Changing a minibinder against coenzyme PQQ synthesis protein D

The target is coenzyme PQQ synthesis protein D from a BD1-7 clade bacterium, or possibly one domain of it: MLDLNTTVERNPSQLDCELDGEFVLMCTETGKYFKLDQVSALIWQLLETPQTGLAISSKMQESYDVTEAQCNQEVLRFLTQLADKQFINIT

The starting design is a 90-residue minibinder: MKEIEELKIDEEKTKESLEIIRELRKAGFSKKDLKIVMQALVLYFLNGEGPSEAIKFLKSGKAIDLPDVEDISTEDLIEYLKEVAKEINQ

Structure prediction before any mutation:
């Protein structure tokens, strides 16, 4: 179970690129492509290094006017999506 | 709110895209170069353009000397990029 104290890192097998200010991810297992919105792209950029969900949430709260509870919930939901699609690994 | 959205690409193009990336990885393309190829593939697929437009994009964004052809098949593009990978990795 992924929680805010879990450290995650990018799956090195997968590819990403920036195109016209947007990030696109490719799963090299399925060949499927995914596009990230602006908020998600910021989280993805933080994951250039391993991060806990808590560290990510703290950084996002600095950039956006959101409550801690909402930010924690959104970060966990997004990280769970990335893990389900094999874009991050739990370390 | 939609944080991560799967791009709607038909399955035949998805399979082609995956084969290109896998073959170039086997040929020794670095992750950096594979990301550049991925950008070209996204443009090719999202804009409905042919492989020639993907080659034009690669030439503009990377110092790889690619053929300037209007119609190149996926197989020919893969073979050409494999030859380029041999030069880069020497």
């Amino acid at each position: 179970m992924l929680d805010l104290n879990t450290t995650v890192e990018r799956n090195p097998s997968q590819l990403d690129c920036e195109l016209d200010g947007e990030f696109v991810l490719m799963c090299t297992e399925t060949g499927k492509y995914f596009k990230l919105d602006q908020v998600s792209a910021l989280i993805w950029q933080l994951l250039e290094t391993p991060q806990t969900g808590l560290a990510i949430s703290s950084k996002m709260q600095e950039s956006y006017d959101v409550t801690e509870a909402q930010c924690n919930q959104e970060v966990l939901r997004f990280l769970t999506q990335l893990a389900d699609k094999q874009f991050i690994n739990i370390t | 709110m939609k944080e991560i959205e799967e791009l709607k690409i038909d399955e035949e193009k998805t399979k082609e895209s995956l084969e290109i990336i896998r073959e170039l990885r086997k040929a020794g393309f670095s992750k950096k170069d594979l990301k550049i190829v991925m950008q070209a593939l996204v443009l090719y697929f999202l804009n409905g353009e042919g492989p020639s437009e993907a080659i034009k994009f690669l030439k503009s964004g990377k110092a790889i000397d690619l053929p300037d052809v209007e119609d190149i098949s996926t197989e020919d593009l893969i073979e050409y990029l494999k030859e380029v990978a041999k030069e880069i990795n020497q």

The binder's N-terminal loop pairs with the target strand carrying Tyr33, Phe34 and Lys35 and runs toward the target's helices. Two binder helices lie against the target's strands and loops around Leu15, Cys17, Leu19 and Met26. Every structure and binding effect described here is predicted by computation, not measured. Each round changes binder residues in the reference, the best design so far.

1. What do Ile21Val in helix 1 and Leu43Phe in helix 2 do? Prediction: the modelled interaction gets weaker. Position 21 still touches target Leu15 and Met26, and position 43 still touches target Leu19. Binder Glu3 loses target Phe78, but the local contacts offer no explanation. The starting design remains the reference.

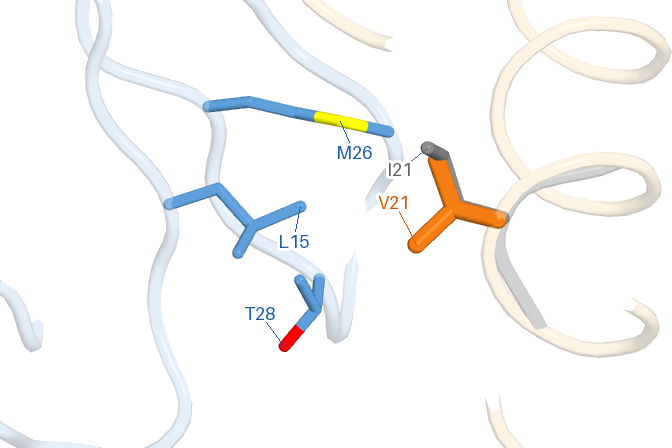
Ile21Val beside target Leu15, Met26 and Thr28, with the old side chain gray, the new one orange and target residues blue. Throughout, dashed lines are the polar contacts of just the one model drawn; only those that persist from model to model count as bonds in the text.

2. How does the design fare with Ser17Arg in helix 1 and Leu34Ile in helix 2? Prediction: computed binding goes down sharply, with no reliable pose. In the reference, Ser17 hydrogen-bonds to target Tyr33 and Leu34 rests on target Leu15. Arginine may be too long for serine's place, though isoleucine's branching could also matter. Neither is kept.

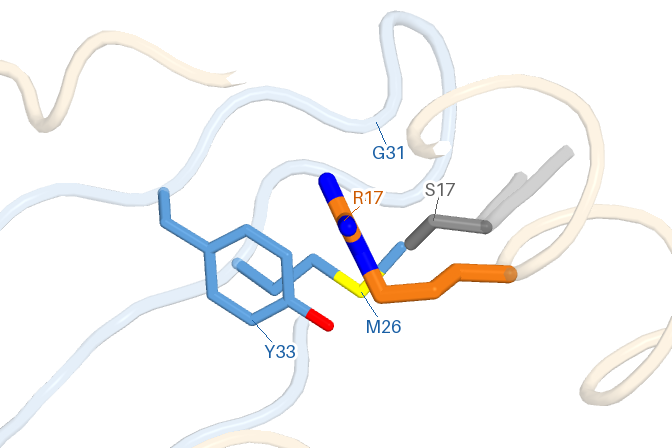
Ser17Arg near target Met26, Gly31 and Tyr33.

3. What follows from Leu7Lys in the loop and Ile21Asp in helix 1? Prediction: the variant is expected to bind far worse and cannot be placed with confidence. Leu7 lies against target Tyr33 and Lys35, and Ile21 against target Leu15 and Met26. Putting charges into two hydrophobic contacts is probably costly. The reference stands.

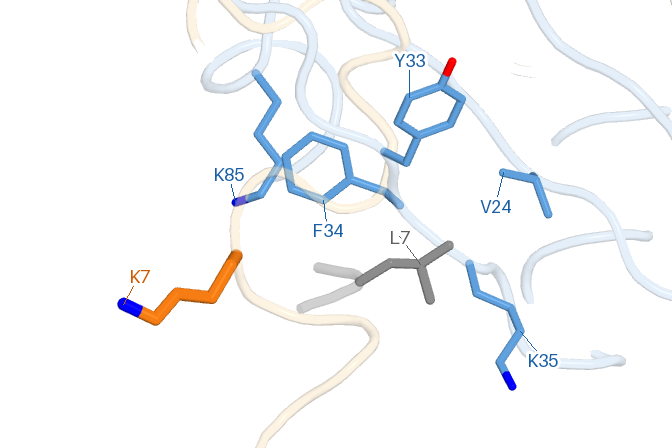
Leu7Lys, laid onto the reference pose, near target Val24, Tyr33, Phe34 and Lys35.

4. What about Ile9Phe in the loop with Gln39Lys in helix 2? Prediction: the modelled interaction gets stronger. Phe9 keeps the contact with target Tyr33, perhaps benefiting from ring-to-ring packing. Lys39 keeps target Cys17 and adds Leu19, though glutamine's hydrogen bond to the target Glu18 backbone is absent here. Either change could be responsible, and both enter the reference.

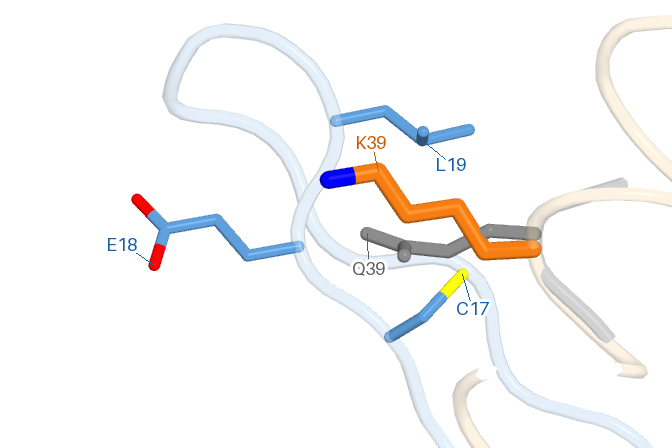
Gln39Lys beside target Cys17, Glu18 and Leu19.

5. How does binding respond to Ile4Phe in the loop and Lys39Phe in helix 2? Prediction: computed binding goes down. Phe4 keeps isoleucine's target partners, Phe34, Leu36, Gln81 and Lys85, and adds Phe78, Leu82 and Phe87. Phe39 touches the same residues as lysine. Broader contact does not account for the decline, though crowding or the lost charge might. Both changes are dropped.

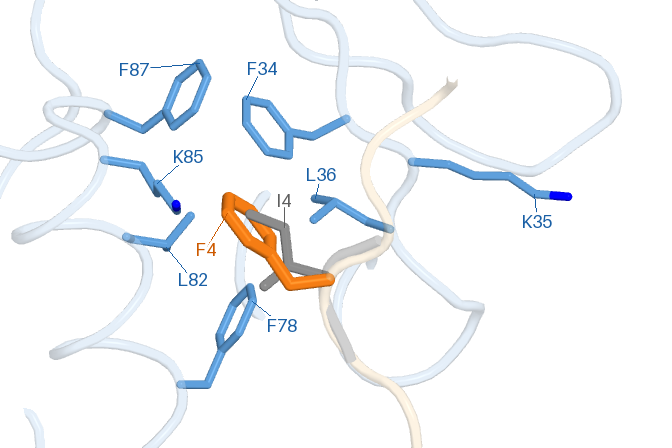
Ile4Phe among target Phe34, Leu36, Phe78, Leu82, Lys85 and Phe87.

6. What happens with Phe9Ser in the loop and Arg25Tyr in helix 1? Prediction: the modelled interaction gets much weaker, and no dependable pose emerges. Serine offers little to replace Phe9 against target Tyr33, and tyrosine may not reproduce Arg25's hydrogen bond to the target Ser13 backbone. The reference is unchanged.

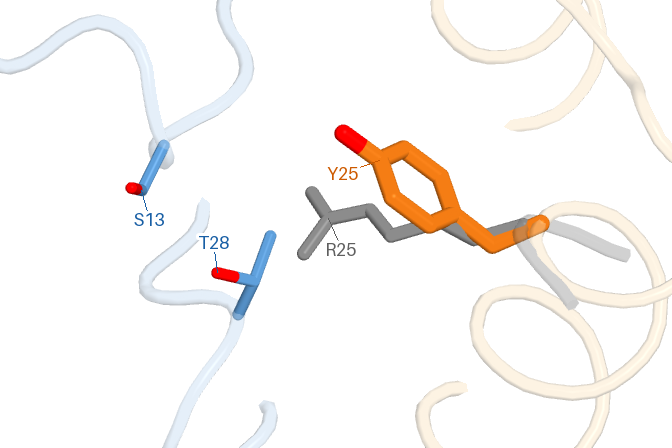
Arg25Tyr near target Ser13 and Thr28.

7. Where do Leu34Trp and Lys39Asp, both in helix 2, take the design? Prediction: it is expected to bind much worse, with its placement uncertain. Tryptophan may be too bulky for Leu34's spot on target Leu15. Aspartate shortens the side chain lying on target Cys17 and Leu19 and brings negative charge near the acidic Glu18. Both are discarded.

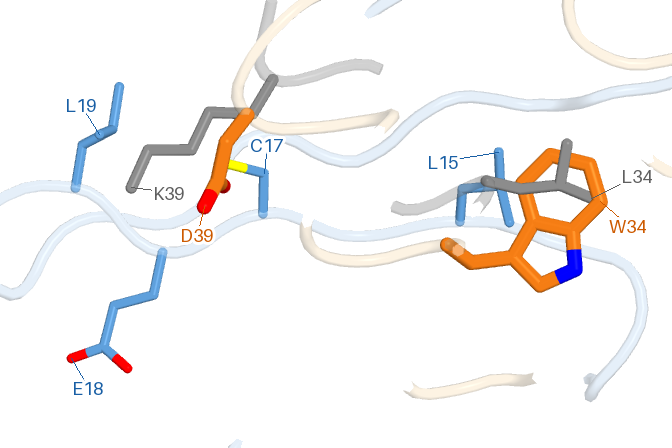
Lys39Asp and Leu34Trp near target Leu15, Cys17, Glu18 and Leu19.

8. What is the effect of Val42Glu and Leu43Met in helix 2? Prediction: computed binding drops. Glu42 still touches target Tyr33, but now puts a charge against the ring, while Met43 loses leucine's hold on target Leu19. A new salt bridge between binder Glu6 and target Lys32 apparently cannot compensate. The reference stays.

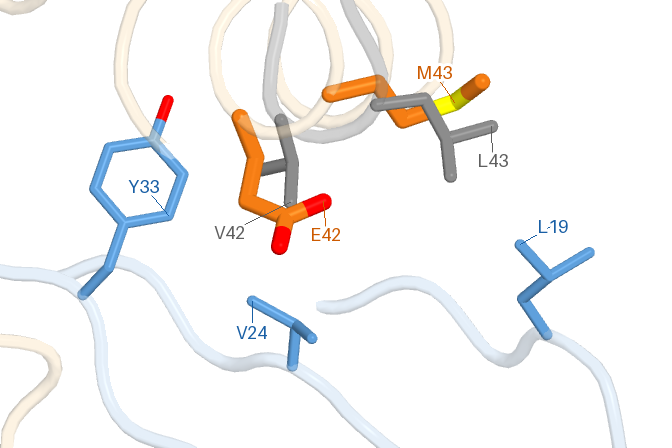
Val42Glu and Leu43Met near target Leu19, Val24 and Tyr33.

9. How do Lys31Phe and Lys35Trp in helix 2 perform? Prediction: the modelled interaction weakens greatly. Phe31 touches target Ser13, Leu15 and Thr28 but loses the hydrogen bond to the target Pro12 backbone. Trp35 gives up the salt bridge to target Asp16 and only grazes the surface, and binder Arg25 loses its contacts too. These losses probably outweigh removing a positive charge near target Arg10. Neither change survives.

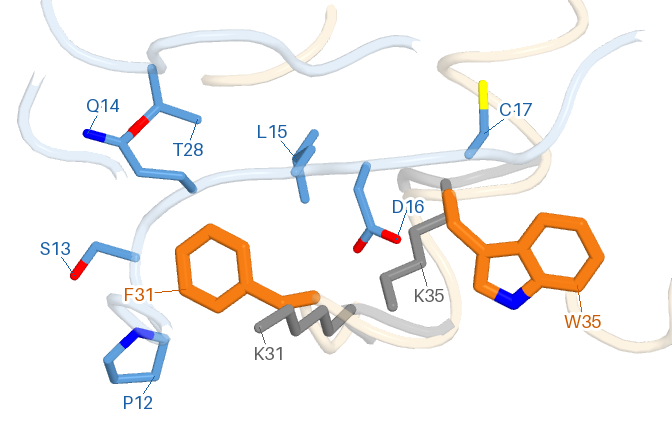
Lys31Phe and Lys35Trp along target Pro12 to Cys17, with Thr28.

10. What comes of Ile4Thr in the loop and Leu46Val in helix 2? Prediction: the variant is expected to bind worse. Thr4 keeps target Phe34 and Leu36 but loses Gln81 and Lys85, and Val46 falls short of target Tyr33. Binder Glu3 also loses its backbone bond to target Asp37. The smaller side chains seem to leave gaps, and the reference holds.

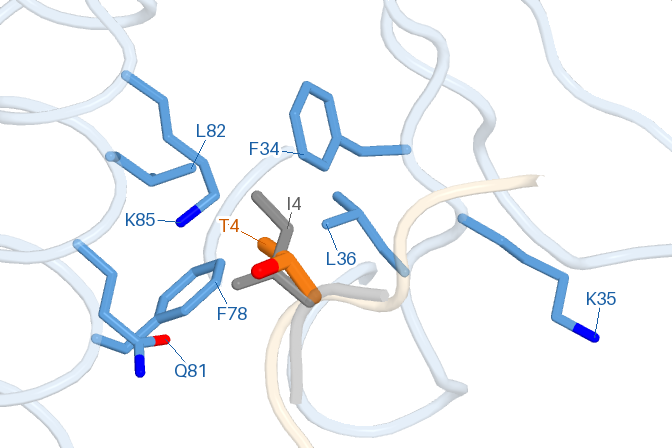
Ile4Thr near target Phe34, Leu36, Gln81 and Lys85.

11. How does pairing Leu7Ala in the loop with Arg25His in helix 1 turn out? Prediction: computed binding goes down. Ala7 preserves the backbone bond to target Tyr33 but no longer reaches target Val24 or Phe34. His25 loses arginine's contacts with target Ser13 and Thr28. Both positions may need more reach, and both changes are set aside.

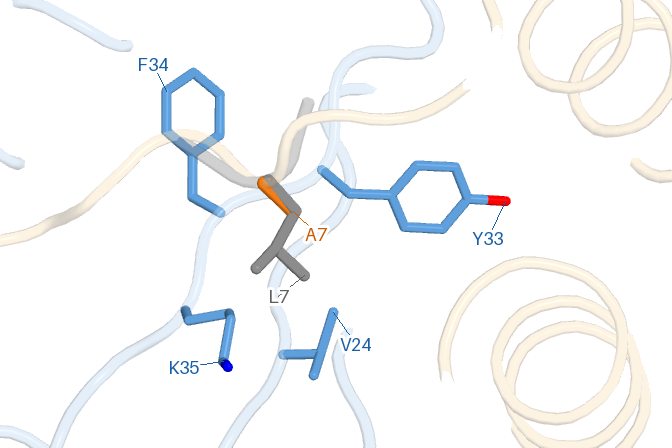
Leu7Ala beside target Val24, Tyr33, Phe34 and Lys35.

12. What do Glu6Ile in the loop and Arg25Gln in helix 1 bring? Prediction: the modelled interaction gets weaker. Ile6 keeps target Phe34 but loses Lys32, whose charge suits glutamate. Gln25 only brushes target Thr28 and misses the Ser13 backbone, again suggesting that arginine's length matters. The reference carries on.

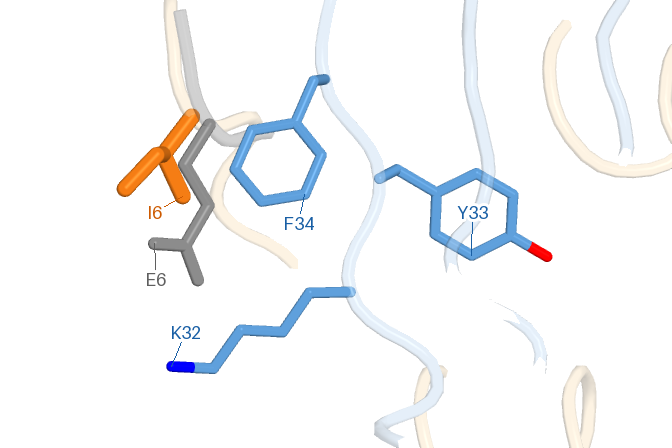
Glu6Ile beside target Lys32, Tyr33 and Phe34.

13. What results from Met38Leu and Tyr44Phe in helix 2? Prediction: the design is expected to bind better. Leu38 retains target Leu15, Asp16, Cys17, Met26 and Tyr33 but gives up Val24 and Leu25. Position 44 has no lasting target contact either way. Binder Thr14 and Phe45 now meet target Tyr33, and binder Arg22 bonds to the target Thr28 backbone, so the helices may sit more snugly. The pair joins the reference, with the credit undivided.

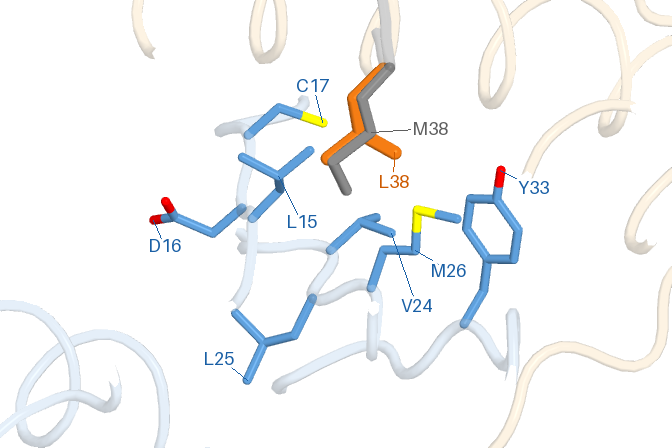
Met38Leu among target Leu15, Cys17, Val24, Met26 and Tyr33.

14. What happens when Leu7Lys in the loop accompanies Leu43His in helix 2? Prediction: computed binding falls steeply, leaving no trustworthy pose. Leu7 normally nestles among target Val24, Tyr33, Phe34 and Lys35, and Leu43 covers target Leu19. Polar replacements probably suit these spots poorly, and Lys7 could also repel target Lys35. Neither is adopted.

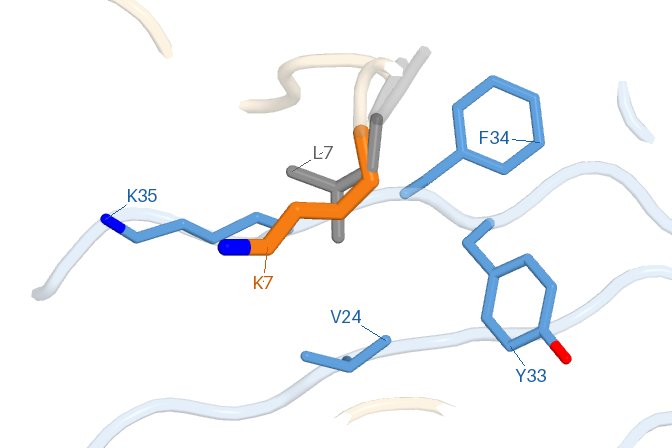
Leu7Lys near target Val24, Tyr33, Phe34 and Lys35.

15. How do Lys39His and Val42Trp in helix 2 compare with the reference? Prediction: the modelled interaction gets far weaker. His39 keeps target Cys17 but loses Leu19 and the Glu18 backbone bond that lysine makes in this reference. Trp42 keeps target Val24 but trades Tyr33 for Cys17 and Leu19, and binder Thr14 also leaves Tyr33. The large ring may disturb the packing there. Both are rejected.

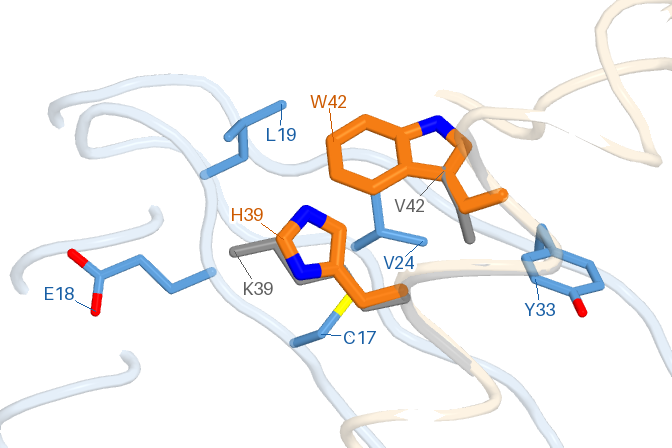
Val42Trp and Lys39His near target Cys17, Glu18, Leu19, Val24 and Tyr33.

16. What do Lys2Phe in the loop and Leu24Met in helix 1 do? Prediction: computed binding goes up. Lys2 only skims target Asp37, whereas Phe2 settles among target Val39, Ile43, Met60, Glu74, Val75 and Phe78, and its backbone bonds to target Arg77. Position 24 stays clear of the target. Filling this largely hydrophobic pocket is the likely explanation, though neither change is tested alone. Both are kept.

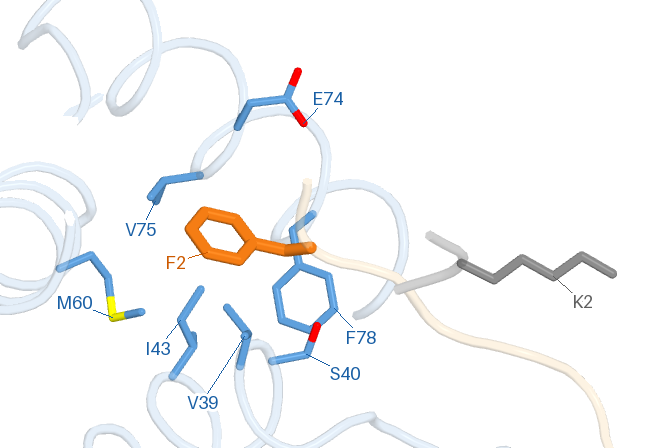
Lys2Phe near target Val39, Ile43, Met60, Val75 and Phe78, with the old binder laid onto the new pose.

The best design overall carries Lys2Phe, Ile9Phe, Leu24Met, Met38Leu, Gln39Lys and Tyr44Phe, and is predicted to bind far better than the start, with a confidently modelled interface: MFEIEELKFDEEKTKESLEIIREMRKAGFSKKDLKIVLKALVLFFLNGEGPSEAIKFLKSGKAIDLPDVEDISTEDLIEYLKEVAKEINQ

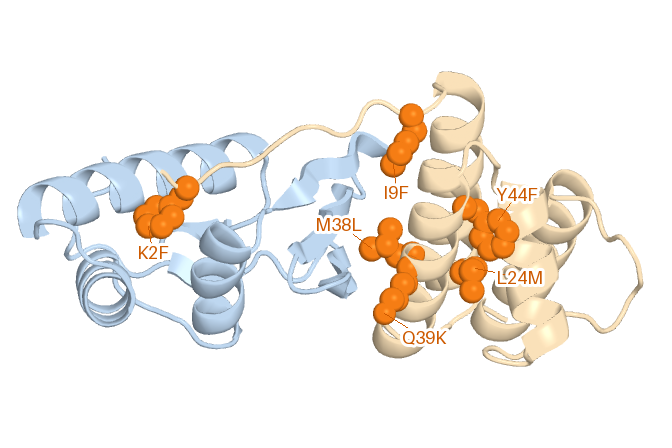
The final complex, with the target pale blue, the binder pale orange and side chains that differ from the start as orange spheres.

What does this target want from a binder? Because the changes come in pairs, preferences at single positions are inferences. The predictions favor a loop paired with the target's strand, with phenylalanine at binder position 2 in the pocket between the target's helices, isoleucine at 4, and leucine at 7 and phenylalanine at 9 against target Tyr33. On the binder's helices, they favor a small Ser17 and medium-sized hydrophobic side chains at 21, 34, 38, 42 and 43, covering target Leu15, Leu19, Val24, Met26 and Tyr33. Long, positive side chains suit the rim: binder Arg25, Lys31 and Lys39 reach the target's backbone, and binder Lys35 pairs with target Asp16. The predictions argue against charges in the hydrophobic contacts, smaller residues at binder positions 4 and 7, tryptophan at 34 or 42, and aromatic rings in place of the rim's positive residues.